Student: Which surface of the target does this binder cover? The target is a pyocin knob domain-containing protein from Corynebacterium, possibly just one domain of it, and the binder is a nanobody.

Target sequence: MGLRKISEPITTLEQGVDLDTITTTGVYHQNYNVNTSLDLNYPVTSAGLLEVHTPENGAMIYQRYTAFKSGNAFYRGRYMGKWYPWRKILTD

Starting nanobody: QVQLVESGGGLVQAGGSLRLSCAASGSISSFYVMGWYRQAPGKQRELVAAINRLDTTEYADSVKGRFTLSRDNAKNTVYLQMNSLKPEDTAVYYCNVRSRTSYWGQGTQVTVSS

Here is the predicted structure of the unmutated complex.
């Protein structure tokens, strides 16, 4: 592997996709600010990278969102079928 | 079991201002997202303005620069300041707060005459 590792394909998040529906382990990219919305359960209205991890049975789902421009990162979980609010990962 | 009481709607001339208020019966600091939607006759309900617990705000393109969303956690109230109103802003405005359950107000009419 060279200096850039490609370990998983990155799925493009299309317009209108609600992040509550992204429950499969993987890496997803939203390319455009205009496709982000609080109605679509984004933590911010900025393009970015979504990482999703889930145990085998799907009882818990972990999401992390990194906003492309700022580098700010946010996380939330779904436990027993219900999402908890996004929290910001504080730096400094 | 959250009740929302909307106020501040009415009739106003184009270029005028209105301030909508939405008082919640419980603490608004517990909601993940809160804001305002509107629905004009024959149109789908659309997002006007929203804010989440991280203070990220979102405005519909048609209202950016004219409308301002704010909140007062001590009074459990969400506000929408509407300036430079246009006839196209005529609609029923609905307060919405959301956690795991979504709560809606009954709506307040805003009518902007030319």
């Amino acid at each position: 592997m060279g200096l850039r590792k490609i370990s998983e394909p990155i799925t493009t998040l299309e317009q209108g996709v609600d992040l509550d529906t992204i429950t499969t382990t993987g890496v997803y990219h939203q390319n455009y600010n205009v496709n982000t919305s609080l109605d679509l359960n984004y933590p911010v209205t900025s393009a970015g990278l979504l990482e999703v991890h889930t145990p085998e049975n799907g009882a818990m789902i972990y999401q992390r969102y990194t906003a492309f421009k700022s580098g700010n990162a946010f996380y939330r979980g779904r436990y027993m079928g219900k999402w908890y609010p996004w929290r910001k990962i504080l730096t400094d | 079991q959250v009740q929302l009481v909307e106020s501040g709607g009415g009739l106003v001339q184009a270029g005028g201002s209105l301030r909508l208020s939405c008082a919640a019966s419980g603490s608004i600091s517990s909601f993940y997202v809160m804001g305002w939607y509107r629905q004009a006759p024959g149109k789908q309900r659309e997002l006007v303005a929203a804010i989440n617990r991280l203070d990220t705000t979102e405005y519909a393109d048609s209202v950016k620069g004219r409308f301002t969303l704010s909140r007062d956690n001590a009074k459990n109230t969400v506000y929408l300041q509407m300036n430079s109103l246009k006839p196209e802003d005529t609609a029923v405005y609905y307060c919405n707060v959301r956690s795991r359950t979504s709560y809606w107000g009954q709506g307040t009419q805003v009518t902007v005459s030319s």

Tutor: Mostly loops. One target stretch includes Leu38, Asp39 and Pro43, another runs from Lys82 to Lys88, and Phe74 contributes from a strand. Numbering is sequential along each chain, with no antibody scheme. All structures and outcomes here are predictions, which real binding may not follow.

Student: What does the first step, p.Tyr32Phe/p.Thr56Phe in the nanobody, do?

Tutor: Predicted binding is greatly reduced. Tyr32 in CDR1 originally rests on target Tyr84 and Pro85, while Thr56 in CDR2 touches target Val44 and hydrogen-bonds to the Pro43 backbone. The variant has no reliable placement, so neither swap can be singled out.

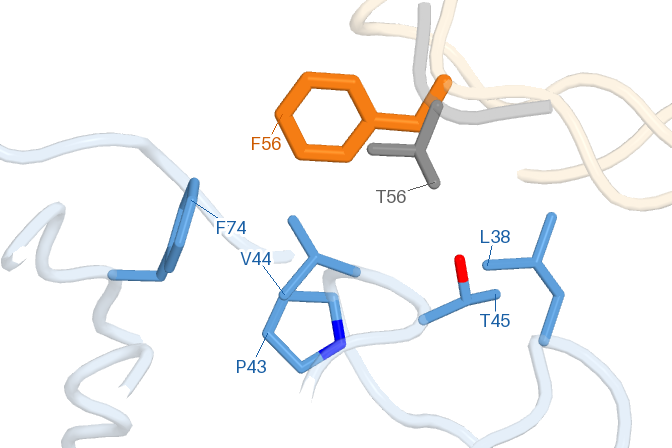
The p.Thr56Phe swap is overlaid on the earlier pose near target Pro43 and Val44, with the old side chain gray, the new one orange and target residues blue. Here and below, any dashes link polar atoms that lie close in one sampled model; the text goes by what most predictions agree on, which may be fewer bonds.

Student: And p.Thr56Phe alone?

Tutor: It comes out far behind in the prediction, again without a dependable pose. Phenylalanine lacks threonine's hydroxyl and needs more room, which this setting may not accommodate. The starting sequence remains the working design.

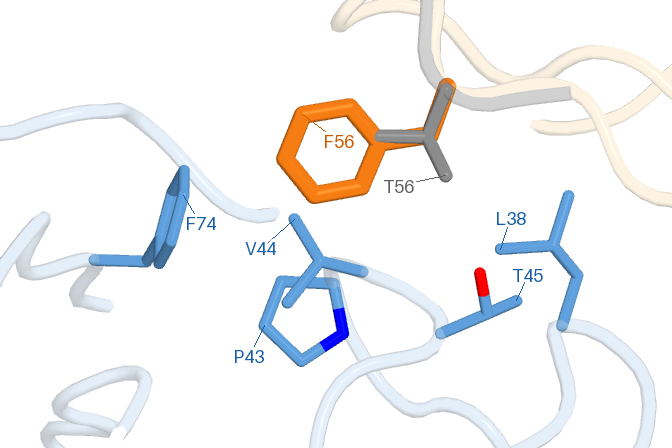
The p.Thr56Phe swap is overlaid on the earlier pose beside target Leu38, Pro43 and Val44.

Student: How about p.Tyr32Phe/p.Leu54Ile?

Tutor: The modelled interaction gets stronger, and this becomes the working design. Phe32 keeps target Tyr84 and Pro85 and adds Trp83. In CDR2, Ile54 retains leucine's contacts with target Phe74 and Arg87 and adds Pro43 and Trp86. Broader nonpolar contact plausibly outweighs what goes: binder Glu58's hydrogen bond to target Ser37, and binder Arg100's hold on target Tyr84.

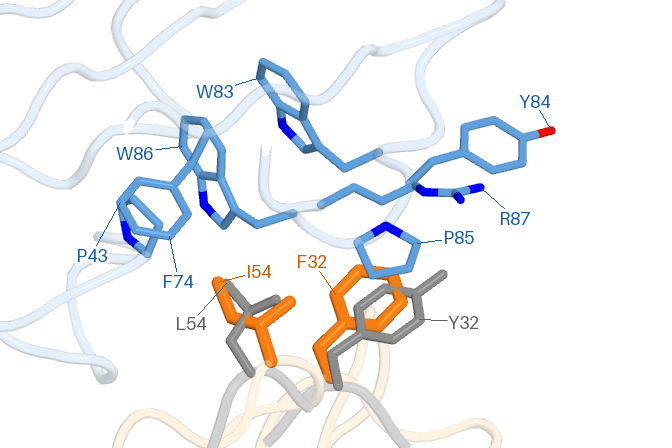
The p.Tyr32Phe/p.Leu54Ile swaps are shown with target Pro43, Phe74 and Trp83 through Arg87.

Student: What follows from p.Arg53Ile/p.Ile54Lys?

Tutor: By the model, it is much less likely to bind, and no convincing pose emerges. Arg53 in CDR2 had been lying against target Pro85. Lysine at 54 would bring positive charge into a largely nonpolar patch beside target Arg87, a possible cause, though both swaps are suspects.

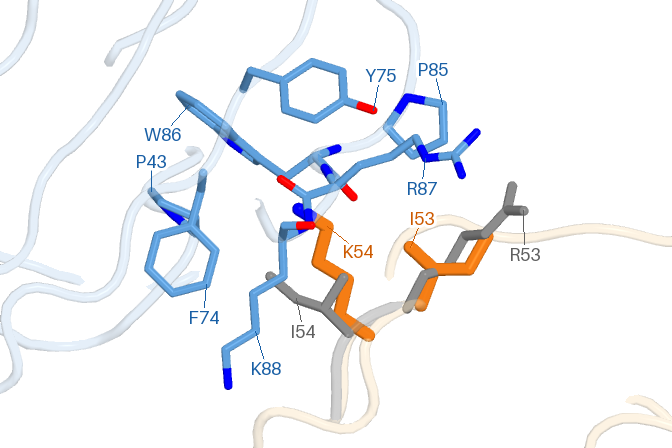
The p.Arg53Ile/p.Ile54Lys swaps are overlaid on the earlier pose near target Phe74, Pro85 and Arg87.

Student: What about p.Asn52His?

Tutor: That is predicted to be strongly deleterious. Asn52 in CDR2 sits against target Leu38 and hydrogen-bonds to the Pro43 backbone. Histidine leaves the placement uncertain, perhaps because its ring cannot reproduce the small amide's geometry.

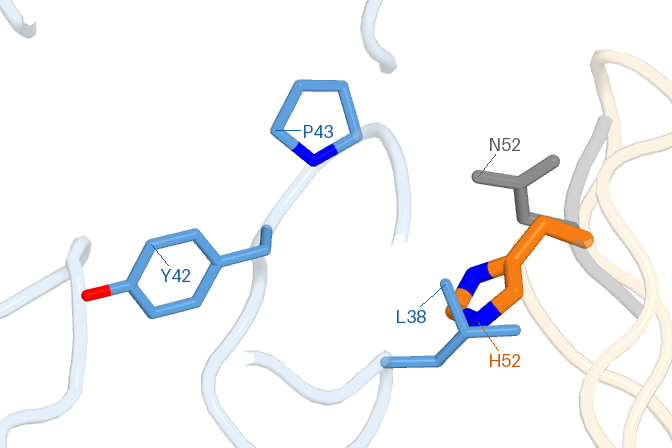
The p.Asn52His swap is overlaid on the earlier pose beside target Leu38, Tyr42 and Pro43.

Student: In CDR3, what does p.Arg100His/p.Ser102Arg do?

Tutor: Predicted binding is improved, and both swaps enter the working design. Arg100 was touching target Lys82; His100 meets Trp83 as well. Ser102 had no lasting partner, whereas Arg102 forms a salt bridge with target Asp39. Positive charge thus leaves a lysine's neighborhood and appears beside an acid, though the two contributions cannot be separated.

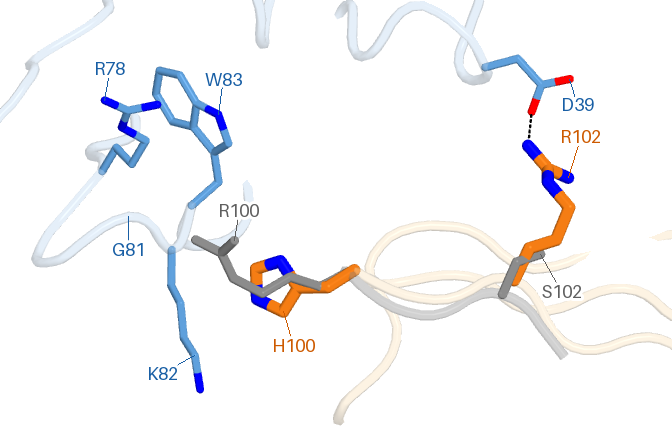
The p.Arg100His/p.Ser102Arg swaps are shown with target Asp39, Lys82 and Trp83.

Student: And p.Thr56Ser?

Tutor: It is predicted to be neutral, so threonine stays. Serine preserves the hydrogen bond to the target's Pro43 backbone and the Val44 contact, but drops the Leu38 contact threonine makes here. Binder Ile54 loses target Pro43, while binder Arg98 gains a salt bridge to target Asp39. Threonine's methyl seems dispensable.

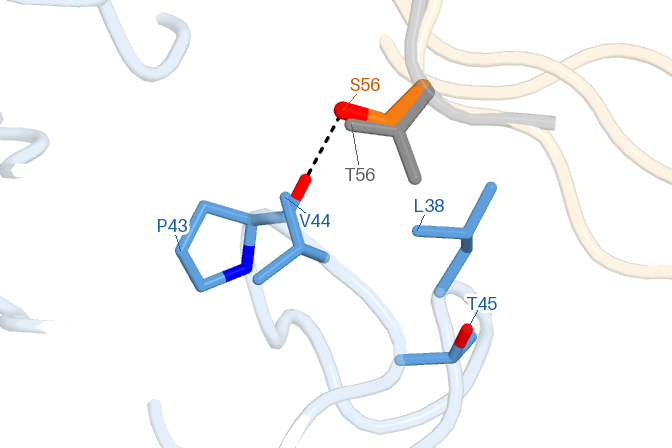
The p.Thr56Ser swap is shown with target Leu38, Pro43 and Val44.

Student: How does p.Asn52Trp fare?

Tutor: The modelled interaction gets far weaker, with no trustworthy pose. A bulky indole probably cannot fit where asparagine nestles against target Leu38 and bonds to the Pro43 backbone.

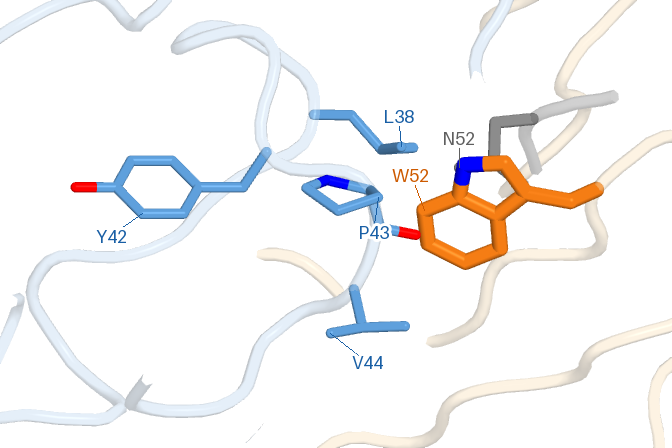
The p.Asn52Trp swap is shown with target Leu38, Tyr42 and Pro43.

Student: What happens with p.Phe32Tyr?

Tutor: The reversal comes out behind in the prediction. Tyrosine hydrogen-bonds to the target's Trp83 backbone and keeps Pro85, but gives up phenylalanine's packing against Trp83 and Tyr84. This isolates a preference for Phe32 in the working design, and suggests that the ring contacts are worth more than the new bond.

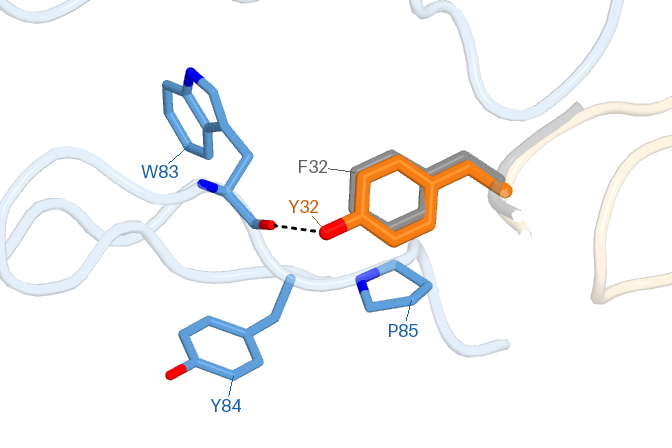
The p.Phe32Tyr swap is shown with target Trp83, Tyr84 and Pro85.

Student: And p.Thr57Leu?

Tutor: Predicted binding is essentially unchanged, and the swap is not kept. Either residue at this CDR2 position only grazes target Thr45, leaving the extra hydrophobic surface little to cover.

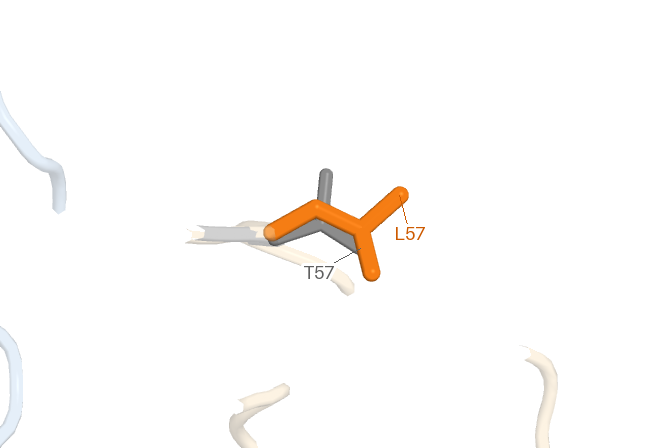
The p.Thr57Leu swap is shown with no target residue close enough to draw.

Student: What about p.Asn52Lys/p.Arg102Pro?

Tutor: Predicted binding is sharply reduced, and the model cannot settle on a placement. The pair removes both the amide that bonds to the target's Pro43 backbone and the charge that pairs with its Asp39. Either loss could matter.

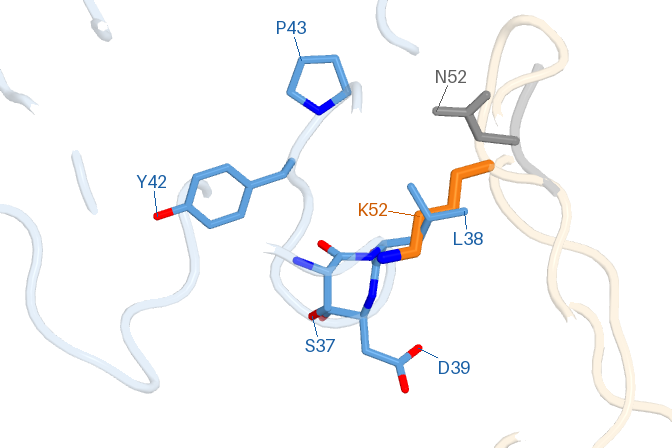
The p.Asn52Lys swap is overlaid on the earlier pose near target Leu38, Asp39 and Pro43.

Student: Then p.Asn52His/p.Ile54Leu?

Tutor: This falls far behind in the prediction, also without a reliable pose. Histidine at 52 does as much alone, so we learn little about returning leucine to the patch around target Phe74 and Trp86.

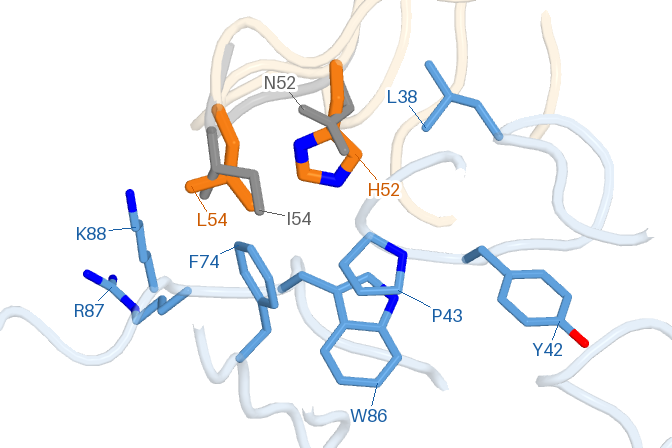
The p.Asn52His/p.Ile54Leu swaps are shown with target Leu38, Pro43, Phe74 and Trp86.

Student: What does p.Val33Trp/p.His100Val do?

Tutor: It is less likely to bind, by the model. Val33 in CDR1 touches target Leu38; tryptophan adds Asp39 and hydrogen bonds to Asn41 and the Leu38 backbone. But Val100 merely brushes target Lys82 and loses Trp83. Some contacts appear elsewhere, yet binder Arg98 loses its bond to the target's Leu38 backbone, and binder Ile54 leaves target Arg87. The new contacts may come at the expense of established ones.

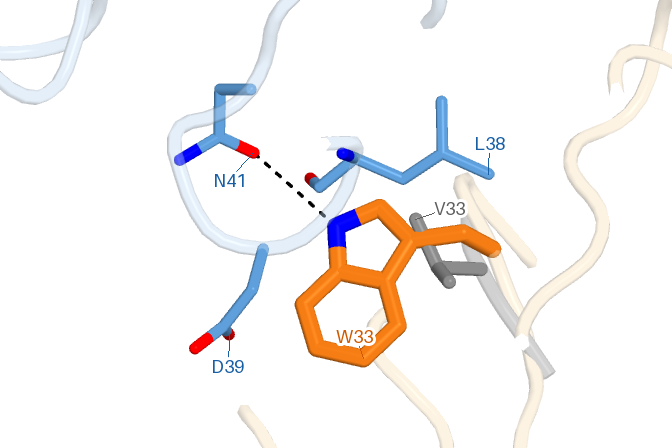
The p.Val33Trp swap is shown with target Leu38, Asp39 and Asn41.

Student: And p.Arg53His/p.Arg102Leu?

Tutor: The pair is predicted to be strongly deleterious. His53 keeps target Pro85 and avoids arginine's like charge near target Arg87, but Leu102 has no steady partner. Binder Arg98 now pairs with target Asp39 and gives up its hydrogen bond to Asn41. Losing Arg102's salt bridge is a plausible cause, though it is not isolated.

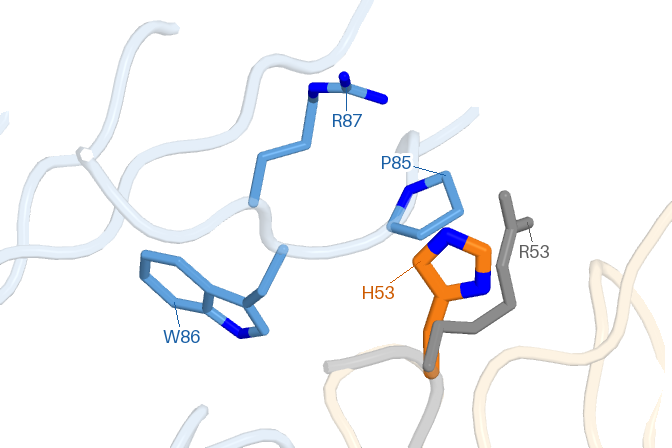
The p.Arg53His swap is shown with target Pro85, Trp86 and Arg87.

Student: How about p.Thr56Leu/p.His100Ala?

Tutor: The modelled interaction weakens greatly. Leu56 still touches target Leu38 and Val44 but lacks the bond to the Pro43 backbone. Ala100 loses target Lys82 and Trp83, and binder Ile54 loses target Pro43, Trp86 and Arg87. The fit seems to loosen along both target stretches.

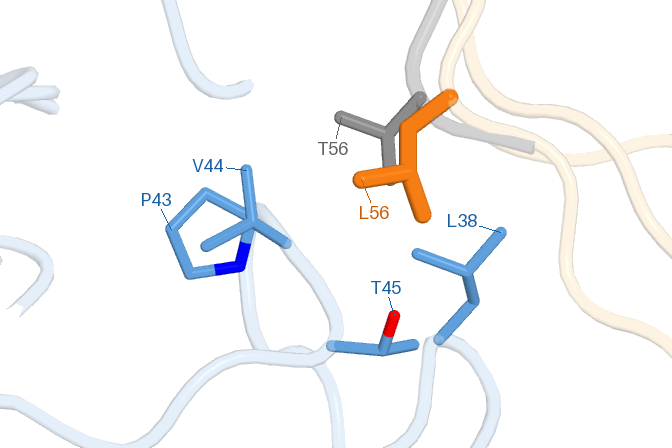
The p.Thr56Leu swap is shown with target Leu38, Pro43 and Val44.

Student: And p.Thr56Leu/p.His100Pro?

Tutor: Again predicted binding is heavily reduced, now with no dependable pose. Proline removes the histidine that meets target Trp83 and may distort CDR3, but leucine at 56 could share the blame.

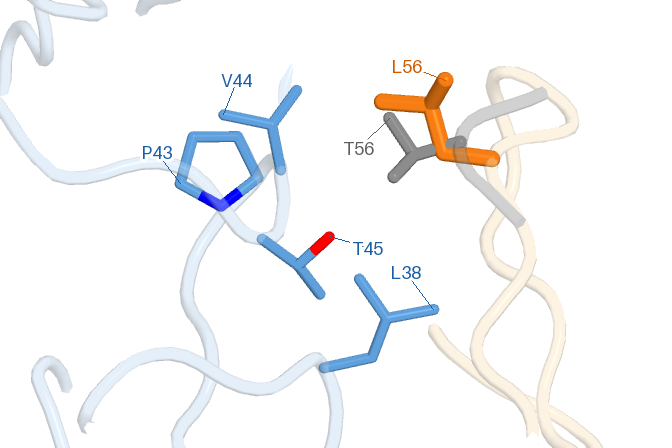
The p.Thr56Leu swap is shown near target Pro43, Val44 and Thr45.

Student: What does p.Thr56Phe do on the current working design?

Tutor: It comes out ahead in the prediction and is carried forward. Phe56 lies against target Val44 and Thr45, giving up threonine's Leu38 contact and its bond to the Pro43 backbone; binder Ile54 also loses Pro43. The ring's broad face may compensate. This same swap is strongly deleterious in the starting design's prediction, so its effect depends on the swaps since adopted at 32, 54, 100 and 102. The contacts do not reveal which matter.

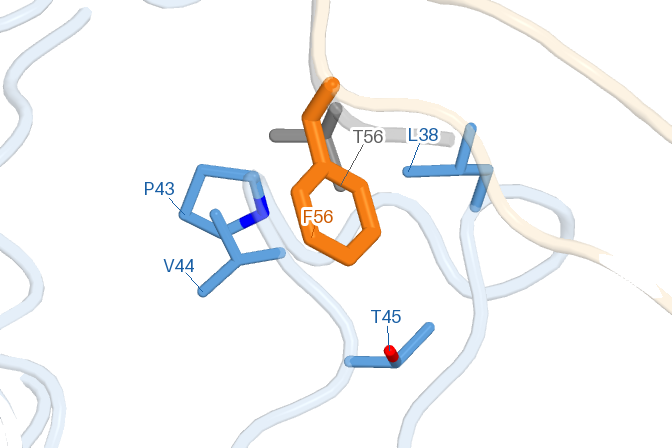
The p.Thr56Phe swap is shown with target Leu38, Pro43, Val44 and Thr45.

Student: What about p.Asn52Leu/p.Phe56His?

Tutor: The model makes it far less likely to bind and finds no convincing placement. Leucine cannot supply asparagine's hydrogen bond to the target's Pro43 backbone, and histidine offers target Val44 a more polar ring. Either may contribute.

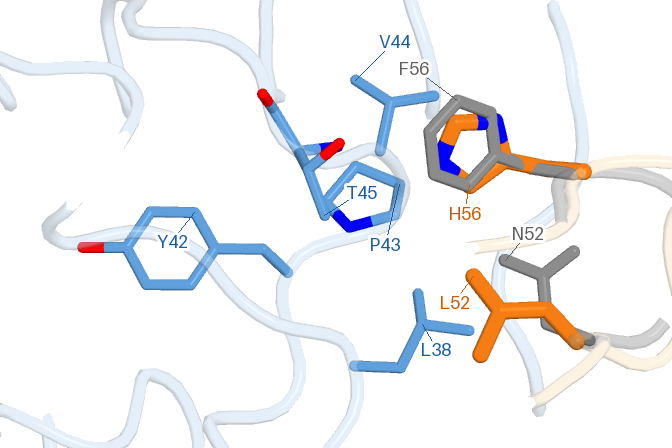
The p.Asn52Leu/p.Phe56His swaps are overlaid on the earlier pose near target Leu38, Pro43 and Val44.

Student: And p.Thr57Ile?

Tutor: It is predicted to be neutral and is not adopted. Neither residue holds a lasting target contact, and although binder Ile54 regains target Pro43, no clear benefit follows.

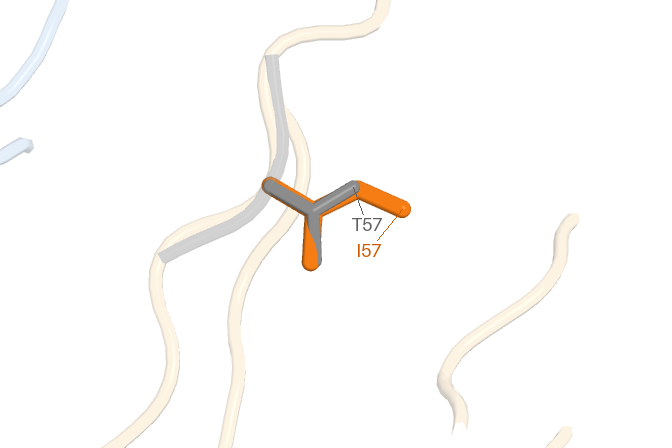
The p.Thr57Ile swap is shown with no target residue within drawing range.

Student: Which design is best overall?

Tutor: The one carrying p.Tyr32Phe/p.Leu54Ile/p.Thr56Phe/p.Arg100His/p.Ser102Arg. It comes out far ahead of the start in the prediction, with a confidently modelled interface.

Final nanobody: QVQLVESGGGLVQAGGSLRLSCAASGSISSFFVMGWYRQAPGKQRELVAAINRIDFTEYADSVKGRFTLSRDNAKNTVYLQMNSLKPEDTAVYYCNVRSHTRYWGQGTQVTVSS

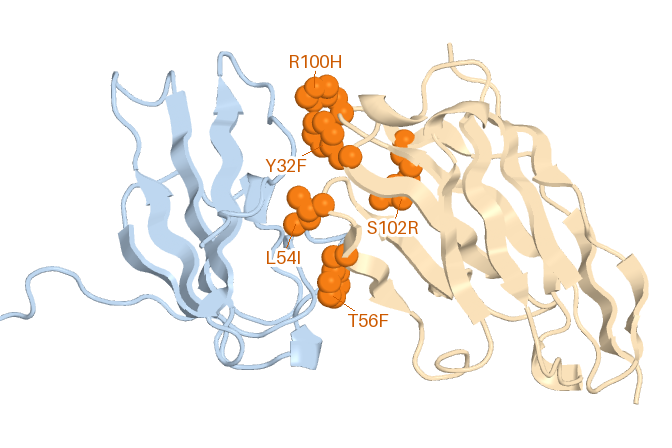
The whole final complex shows the target in pale blue, the binder in pale orange and the side chains that differ from the start as orange spheres.

Student: So what does this target want from a binder?

Tutor: The predictions favor rings and nonpolar side chains on its exposed patches: binder Phe32 on target Trp83, Tyr84 and Pro85, Ile54 on target Phe74, Trp86 and Arg87, and His100 on target Lys82 and Trp83. Phe56 suits target Val44 and Thr45, but only with the other swaps in place, among the settings tried.

They also favor well-placed polar partners. Binder Asn52 bonds to the target's Pro43 backbone, binder Glu58 and Arg98 to its Leu38 backbone, and Arg98 to its Asn41 too. Target Asp39 takes a hydrogen bond from framework Tyr37 and a salt bridge from binder Arg102. Binder Val33 and Arg53 add contact with target Leu38 and Pro85, respectively, while position 57 seems to matter little.

Above all, the predictions argue against replacing Asn52, and they disfavor tyrosine at 32. Lysine at 54 and the loss of His100 or Arg102 also look risky, although that evidence comes only from paired swaps.